The binder covered a surface of Pcc1, a KEOPS complex subunit from Methanomicrobia, made of two neighbouring features: the exposed edge of a β-strand and the side of a long helix. The strand offered backbone hydrogen bonds, while the helix offered hydrophobic side chains bordered by charged and polar ones. All structures and outcomes described here were predicted by a structural model, and none was verified by experiment.

The target sequence was: MRIKARINMRGEDASLVAGALMPDNVNNIKTELKEKDGSAIVHLEASRIGTLIATLDDYLMNARVAQDMVKIVITEGERRRDLII

The starting design, a minibinder of 70 residues, was: MNSTRRIIIILQMPDGKDIAKAEANIVRKGKGVTATVRPLPSDKPDASKLAFDELKGAVDKYVKFVKDNN

A model of the two together, with the target as the first chain:
């Protein structure tokens, strides 16, 4: 038996978040960035549902953390740009 | 901050036949988060219920985490 998951990620920072997680992706995670739309598709695969759900849990939590970090970086960049001008 | 996450889980036989499916949709609007989880139609309703139960557990944990940290 094979367990598959597909996560369609949309929103103003979806491709940035998914892209930030690509270097940390482990076995059986494949990411498709759709930069034109600002979205991403993430594919998970496992041989057991418990393993897949653990991977999904980790991915969702890491995505939330990455989203917070992306917001901080964007906000700090805008502040520095304003101070220079 | 607005985002959506649509998650589909598929249990598949070695021959490539899909036997169970479940779907979740997680929507964040500002500080609010809502989610729906449902089994999808399949040849094996009991397996789809298992997939639904597992997916709902993960989604509920995520929603609680988001609410607790907003």
């Amino acid at each position: 038996m094979r367990i598959k998951a597909r996560i369609n990620m949309r929103g103003e920072d979806a491709s940035l978040v998914a892209g930030a997680l690509m270097p940390d992706n482990v076995n059986n995670i494949k990411t498709e960035l759709k930069e034109k739309d600002g979205s991403a598709i993430v594919h998970l695969e496992a041989s057991r549902i418990g393993t897949l759900i653990a991977t999904l849990d980790d991915y969702l939590m890491n995505a939330r953390v990455a989203q917070d970090m992306v917001k901080i970086v964007i906000t700090e960049g805008e502040r520095r740009r304003d101070l220079i001008i | 901050m607005n985002s959506t996450r649509r998650i589909i889980i598929i249990l598949q036989m070695p021959d490539g036949k899909d036997i169970a499916k479940a779907e979740a949709n997680i929507v964040r609007k500002g500080k609010g988060v809502t989610a729906t989880v449902r089994p999808l139609p399949s040849d094996k309703p009991d397996a789809s219920k298992l997939a639904f139960d597992e997916l709902k557990g993960a989604v509920d944990k995520y929603v609680k985490f988001v609410k607790d940290n907003n």

In the starting complex, the binder's first strand paired with the target's edge strand through the backbones of binder residues 4, 6, 8, 10 and 12. Between them, the binder's Arg5, Ile7, Ile9 and Leu11 rested their side chains on the target, and a binder helix lay against the target helix. Each mutant was made from the best design so far, called the incumbent, and ranked against it.

Met1Ser+Arg28Leu, computed against the starting design, was positive for binding. Arg28, on the binder's second strand, had hydrogen bonded to target Gln67 but also sat near the like-charged target Arg64. Leu28 only brushed Gln67. At the binder's N-terminus, Met1 had lain against target Gln67 and Lys71, whereas serine found no steady partner, and binder Arg5 lost a hydrogen bond to the backbone of target Arg10. Relief of charge repulsion plausibly outweighed these losses, although the swaps were not tested apart. This mutant became the incumbent.

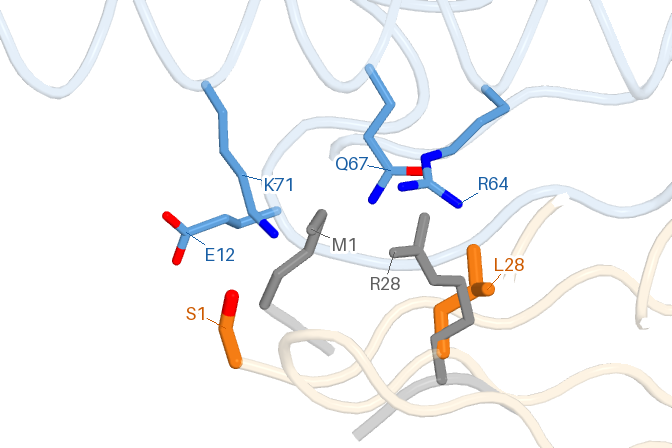
Met1Ser+Arg28Leu near target Glu12, Arg64, Gln67 and Lys71, with old side chains in gray, new ones in orange and target residues in blue. Here and below, any dashes link polar atoms that lie close in one sampled model; the text follows the consensus of the predictions, so the two can differ.

When the binder carried Ile7Arg+Leu28Phe, its predicted affinity fell sharply. Binder Ile7 had nestled among target Ile7, Leu56 and Leu60, while binder Leu28 had made little contact. The mutant could not be placed reliably on the target, so its contacts were unknown. Forcing a charged arginine into a hydrophobic cluster was the likelier problem, and neither swap was kept.

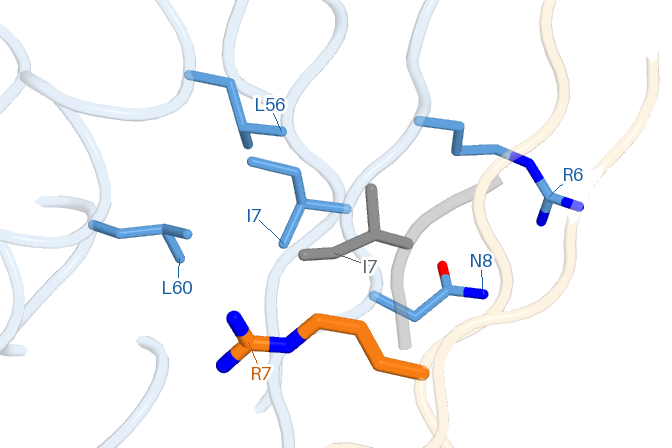
Ile7Arg, laid onto the incumbent's pose, with target Ile7, Leu56 and Leu60.

The modelled affinity of Leu55Ala+Lys61Trp came out far behind the incumbent's. Both positions lay on the binder helix, where Leu55 had grazed target Ile53 and Leu56, and Lys61 had grazed target Asp57 and Met61. No dependable arrangement of the complex emerged. Such light contacts hardly explained the loss, though alanine may have left a hollow in the binder's own packing, or tryptophan may have crowded the interface.

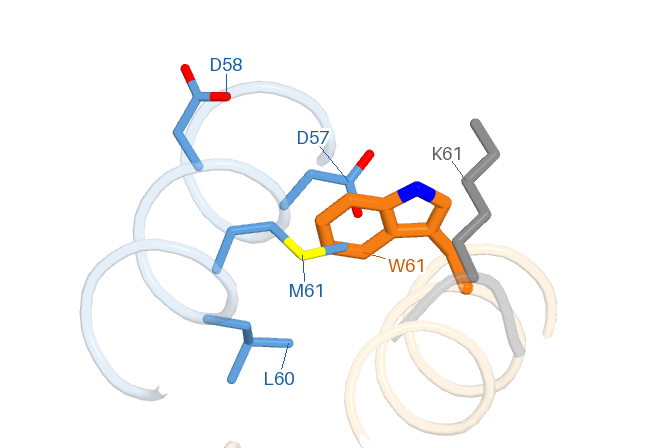
Lys61Trp, laid onto the incumbent's pose, with target Asp57, Asp58, Leu60 and Met61.

For Ser1Asp+Leu55Tyr, the computed verdict was strongly destabilizing for binding. Binder Ser1 had no steady contact to lose, and Leu55 had only just reached target Ile53 and Leu56. Again the binder had no clear placement. With both a smaller and a larger replacement appearing in poor mutants, position 55 seemed to need a side chain of about leucine's size, although each result included a second swap.

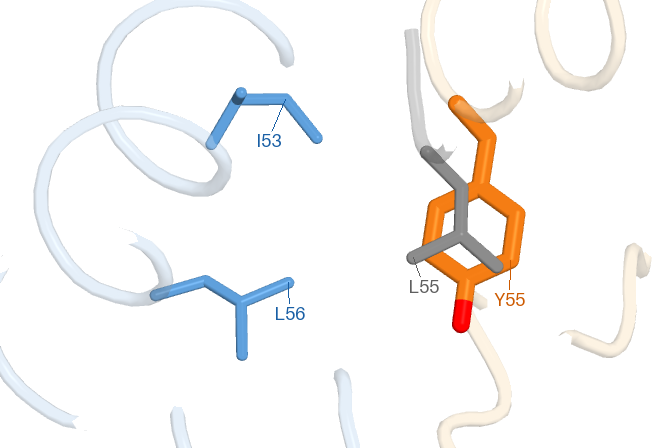
Leu55Tyr beside target Ile53 and Leu56.

Arg6Gln+Ile19Met was predicted to bind on par with the incumbent. Binder Gln6 preserved the backbone pairing with target Asn8 and added another hydrogen bond to that residue. On the binder's second strand, Met19 settled against target Met1, which isoleucine had scarcely reached. These extra contacts brought no clear benefit, perhaps because an exposed hydrogen bond largely replaces one made with water. A tie left the incumbent in place.

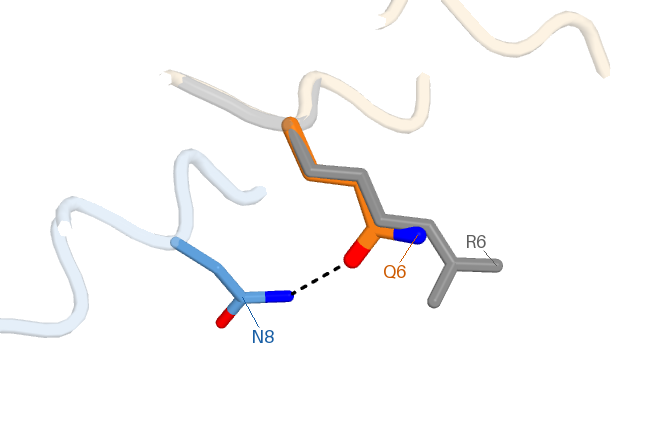
Arg6Gln beside target Asn8.

What Thr4Trp+Tyr62Val did, basically, was reduce predicted binding severely. Binder Trp4 kept the backbone bond to target Arg10 and also leaned on that residue. On the binder helix, Tyr62 had covered target Leu60, but the smaller valine met target Ile53 and Leu56 instead. Binder Ala58 replaced Glu54 against target Ile53, and binder Phe65 lost target Arg64. This pattern suggested that the helix had shifted without its aromatic support, though the tryptophan may have contributed too.

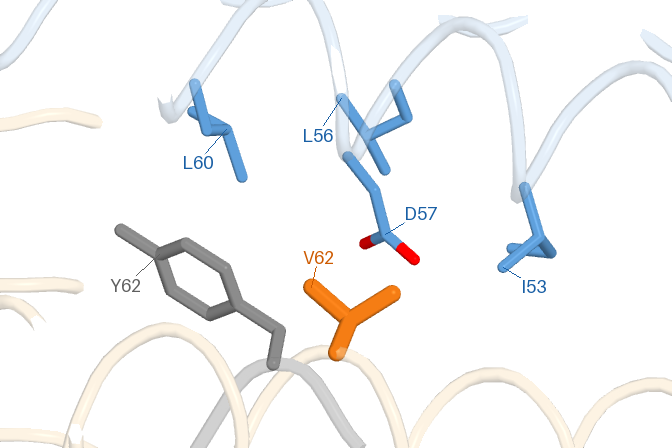
Tyr62Val with target Ile53, Leu56, Asp57 and Leu60, the old binder laid onto the new pose.

Thr4Val+Leu11Ile, computed against the incumbent, was flat for binding. Binder Val4 retained the backbone bond to target Arg10, and Ile11 sat against target Met1 and Ile3 as leucine had. Binder Ser1 and Ser3 gained hydrogen bonds to target Glu12 and Asp13, respectively, without evident reward. Valine and isoleucine are β-branched residues that suit strands, which probably explained the tolerance. Neither was carried forward.

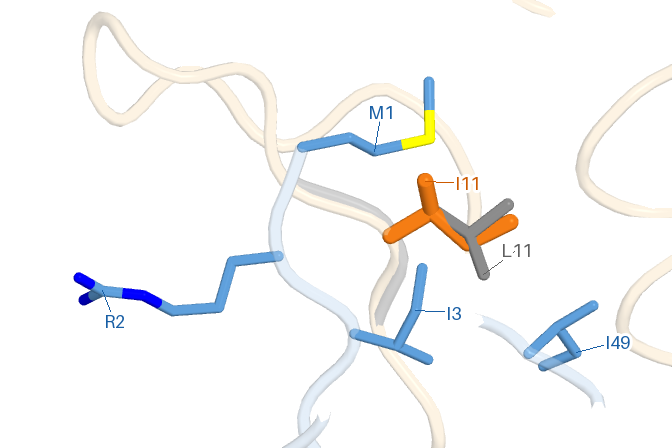
Leu11Ile with target Met1, Arg2, Ile3 and Ile49.

With Thr4Tyr+Asn70Trp in the binder, its expected affinity fell. Binder Tyr4 held the backbone bond to target Arg10 and added side-chain contact with it. At the binder's C-terminus, Trp70 lay against target Arg64 where asparagine had made a hydrogen bond. Either the loss of that bond or the loss of a strand-favoring threonine could have cost more than the new packing returned.

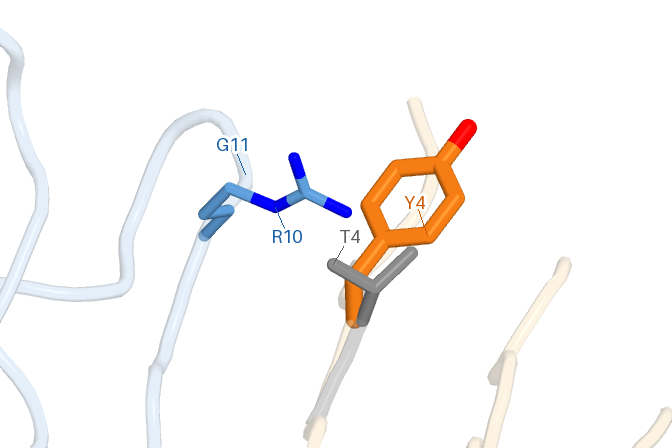
Thr4Tyr beside target Arg10 and Gly11.

The predicted affinity of Ser3Met+Asn70Trp came out even with that of the incumbent, which stayed. Binder position 3 traded a hydrogen bond to target Gln67 for packing, Trp70 made the same trade at target Arg64, and binder Arg5 regained its bond to the backbone of target Arg10. Since Trp70 was tolerated here, suspicion for the previous loss fell on Tyr4, unless Met3 was masking a penalty.

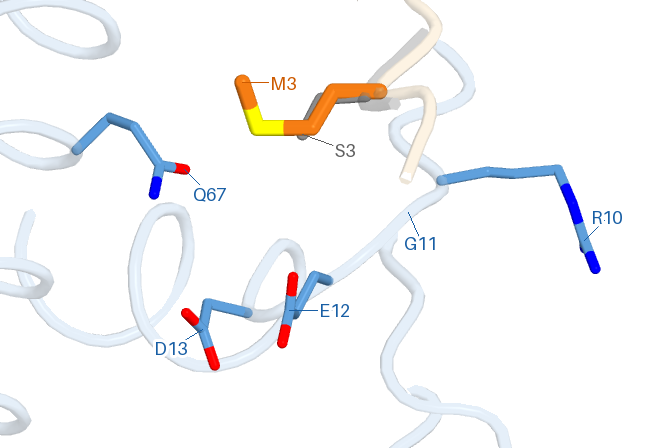
Ser3Met with target Arg10, Gly11, Glu12, Asp13 and Gln67.

The modelled verdict on Arg6Gln+Ile8Pro was heavily destabilizing for binding. Binder residues 6 and 8 had paired through their backbones with target Asn8 and Arg6, respectively. Both pairings vanished, leaving Gln6 just touching target Arg10 and Pro8 just touching target Asn8. Proline lacks the amide hydrogen that strand pairing uses, and Gln6 had been tolerated earlier, so proline was the probable cause.

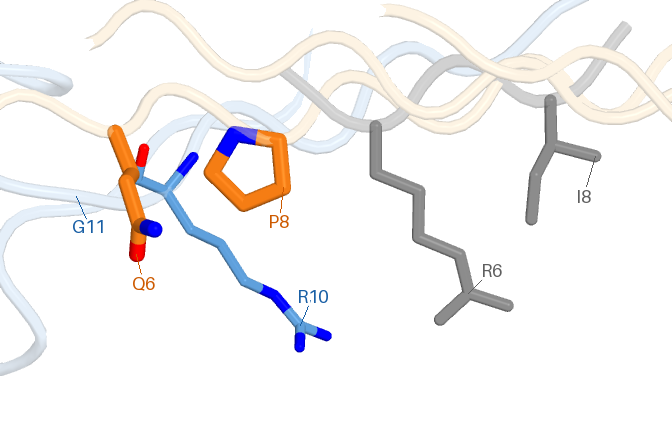
Arg6Gln+Ile8Pro with target Arg10 and Gly11, the old binder laid onto the new pose.

Leu28Tyr+Val66Asp was expected to bind about as tightly as the incumbent. Binder Tyr28 made fuller contact with target Gln67 than leucine had, and Asp66 on the binder helix turned a glancing contact with target Arg64 into packing and a salt bridge. Binder Ser3 and Arg5 also engaged target Asp13, and binder Ile26 reached target Leu60. The cost of stripping water from polar groups may have cancelled these gains, and the swaps were set aside.

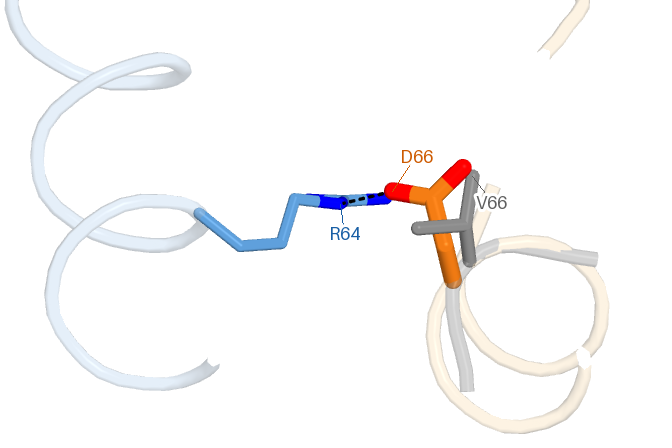
Val66Asp beside target Arg64.

In essence, Ser1Ala+Asn69Glu left computed binding as it was. Binder Ala1 rested on target Glu12, where serine had lacked a partner. At the end of the binder helix, Glu69 formed a salt bridge with target Arg64, which asparagine had merely skimmed, but it also approached target Asp68. Attraction and repulsion may have balanced, and the incumbent remained.

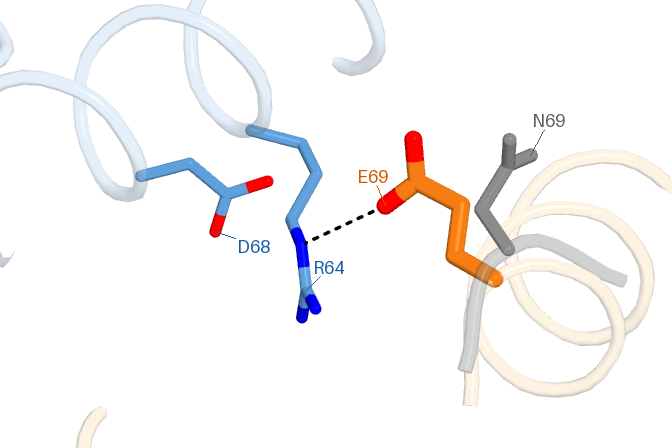
Asn69Glu with target Arg64 and Asp68.

Arg6Ile+Leu11Val, modelled against the incumbent, was flat for binding. Binder Ile6 maintained the backbone pairing with target Asn8, and Val11 still reached target Met1 and Ile3. Position 6 thus appeared to work mainly through its backbone, while position 11 accepted several branched hydrophobic side chains. Neither swap was adopted.

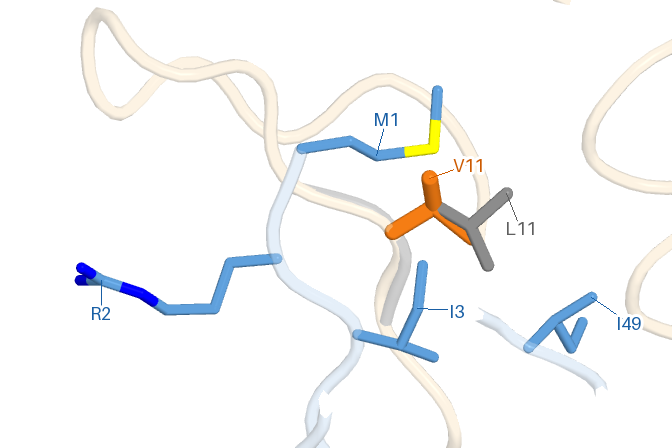
Leu11Val with target Met1, Arg2, Ile3 and Ile49.

Once the binder carried Ile8Pro+Tyr62Phe, its predicted affinity dropped steeply. Binder Ile8 had paired with target Arg6, and Tyr62 had rested on target Leu60, but the mutant gave no trustworthy structure for comparison. Proline at position 8 had now appeared in two large losses, consistent with broken strand pairing. Any effect of the phenylalanine could not be read beside it.

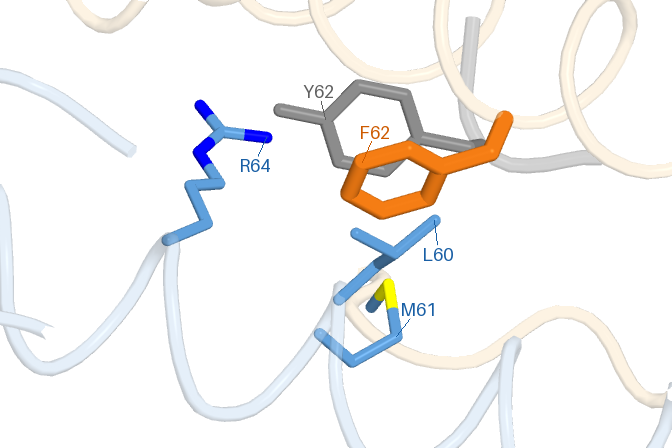
Tyr62Phe with target Leu60, Met61 and Arg64.

The computed affinity of Arg6Thr+Tyr62Phe came out ahead of the incumbent's. Binder Thr6 kept the backbone bond to target Asn8, while Phe62 retained target Leu60 and also packed against target Arg64. Removing the hydroxyl may have let the ring fit this largely nonpolar patch better, and threonine may have steadied the strand, so the credit could not be divided. The result also pointed to proline as the trouble in the preceding mutant. Both swaps passed into the new incumbent.

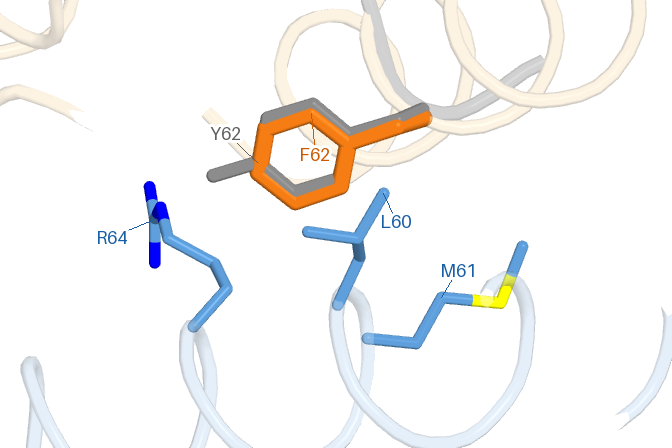
Tyr62Phe beside target Leu60, Met61 and Arg64.

For Ser1Ala+Arg5Leu, the predicted verdict was destabilizing for binding. Binder position 1 made only faint contact with target Glu12, before and after. Binder Arg5, however, had lain along target Met9 and hydrogen bonded to target Gln67 and the backbone of target Arg10. Leucine exchanged all of this for contact with target Ile7, probably too little to compensate.

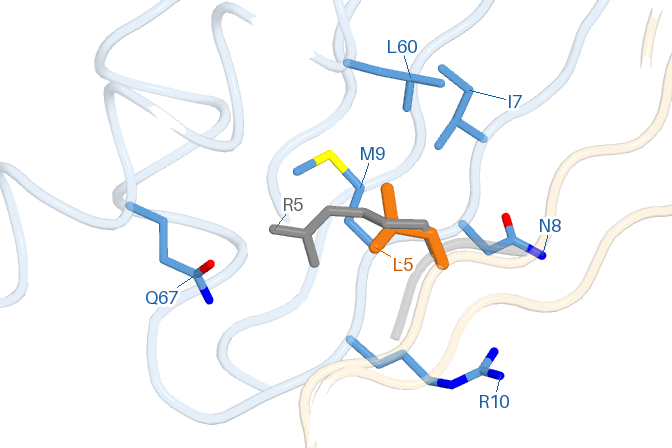
Arg5Leu with target Ile7, Met9, Arg10, Leu60 and Gln67.

Ile9Glu+Phe62Leu was predicted to bind far more loosely than the incumbent. Binder Ile9 had sat against target Leu52, and Phe62 against target Leu60 and Arg64. The mutant found no convincing position on the target. Burying a carboxylate among hydrophobic residues is costly, and losing the ring at position 62 had accompanied a large drop before, so either swap or both could have been responsible.

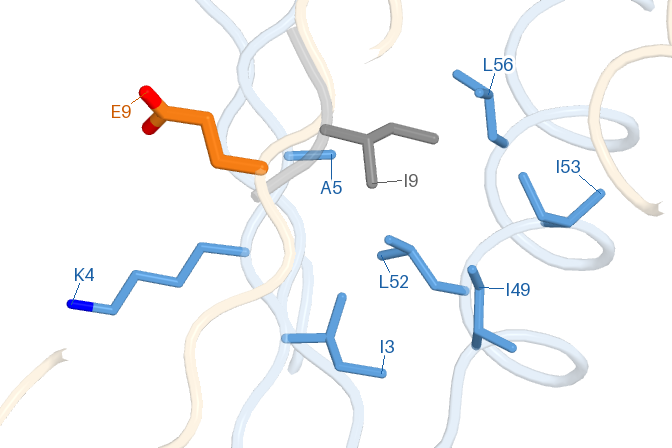
Ile9Glu with target Ile3, Ala5, Ile49, Leu52, Ile53 and Leu56.

What Arg5Phe+Ala58Ile did, on balance, was leave modelled binding unchanged. Binder Phe5 gave up arginine's hydrogen bonds but kept target Met9 and added target Leu60 and Ala63. On the binder helix, Ile58 pressed against target Ile53, Leu56 and Asp57, which alanine had hardly reached, and binder Lys61 gained packing with Asp57. Added nonpolar contact at either site may have repaid the lost bonds. The incumbent was retained.

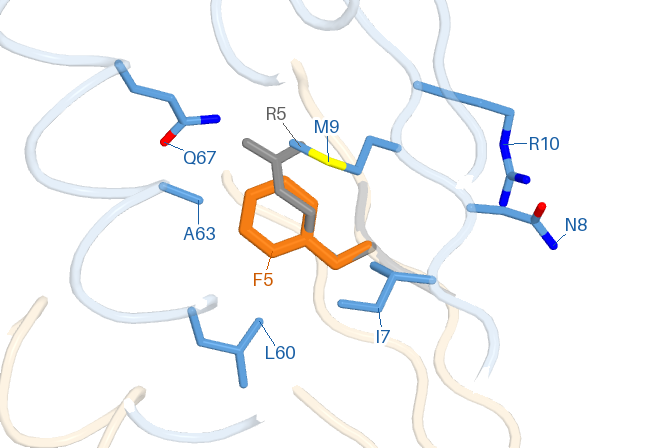
Arg5Phe with target Met9, Arg10, Leu60, Ala63 and Gln67.

The best design overall therefore carried Met1Ser+Arg6Thr+Arg28Leu+Tyr62Phe. It ranked far above the start in predicted binding, and its interface was modelled with confidence.

Its sequence was: SNSTRTIIIILQMPDGKDIAKAEANIVLKGKGVTATVRPLPSDKPDASKLAFDELKGAVDKFVKFVKDNN

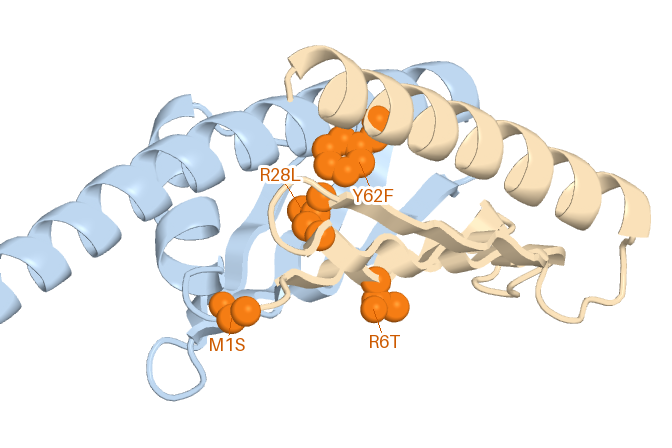
The whole final complex, with the target in pale blue, the binder in pale orange and the side chains that differ from the start as orange spheres.

Taken together, the predictions favored an unbroken binder strand paired with the target's edge through positions 4, 6, 8, 10 and 12. Position 6 accepted varied side chains, and position 4 fared better with threonine or valine than with large aromatics. Hydrophobic side chains suited the intervening positions: isoleucine at 7 and 9, facing target Leu52, Leu56 and Leu60, and leucine, isoleucine or valine at 11. Position 5 did best with a side chain that reached target Met9, either arginine or, alongside Ile58, phenylalanine.

On the binder helix, the predictions favored leucine at 55 and an aromatic ring at 62, preferably phenylalanine, with Glu54, Lys61 and Phe65 completing the contact. An uncharged residue at binder position 28 appeared to suit the neighbourhood of target Arg64, whereas extra salt bridges to that arginine brought no clear gain. Although paired swaps left each attribution an inference, the changes to avoid were proline in the pairing strand, charge at 7 or 9, a much smaller or larger residue at 55, and loss of the ring at 62.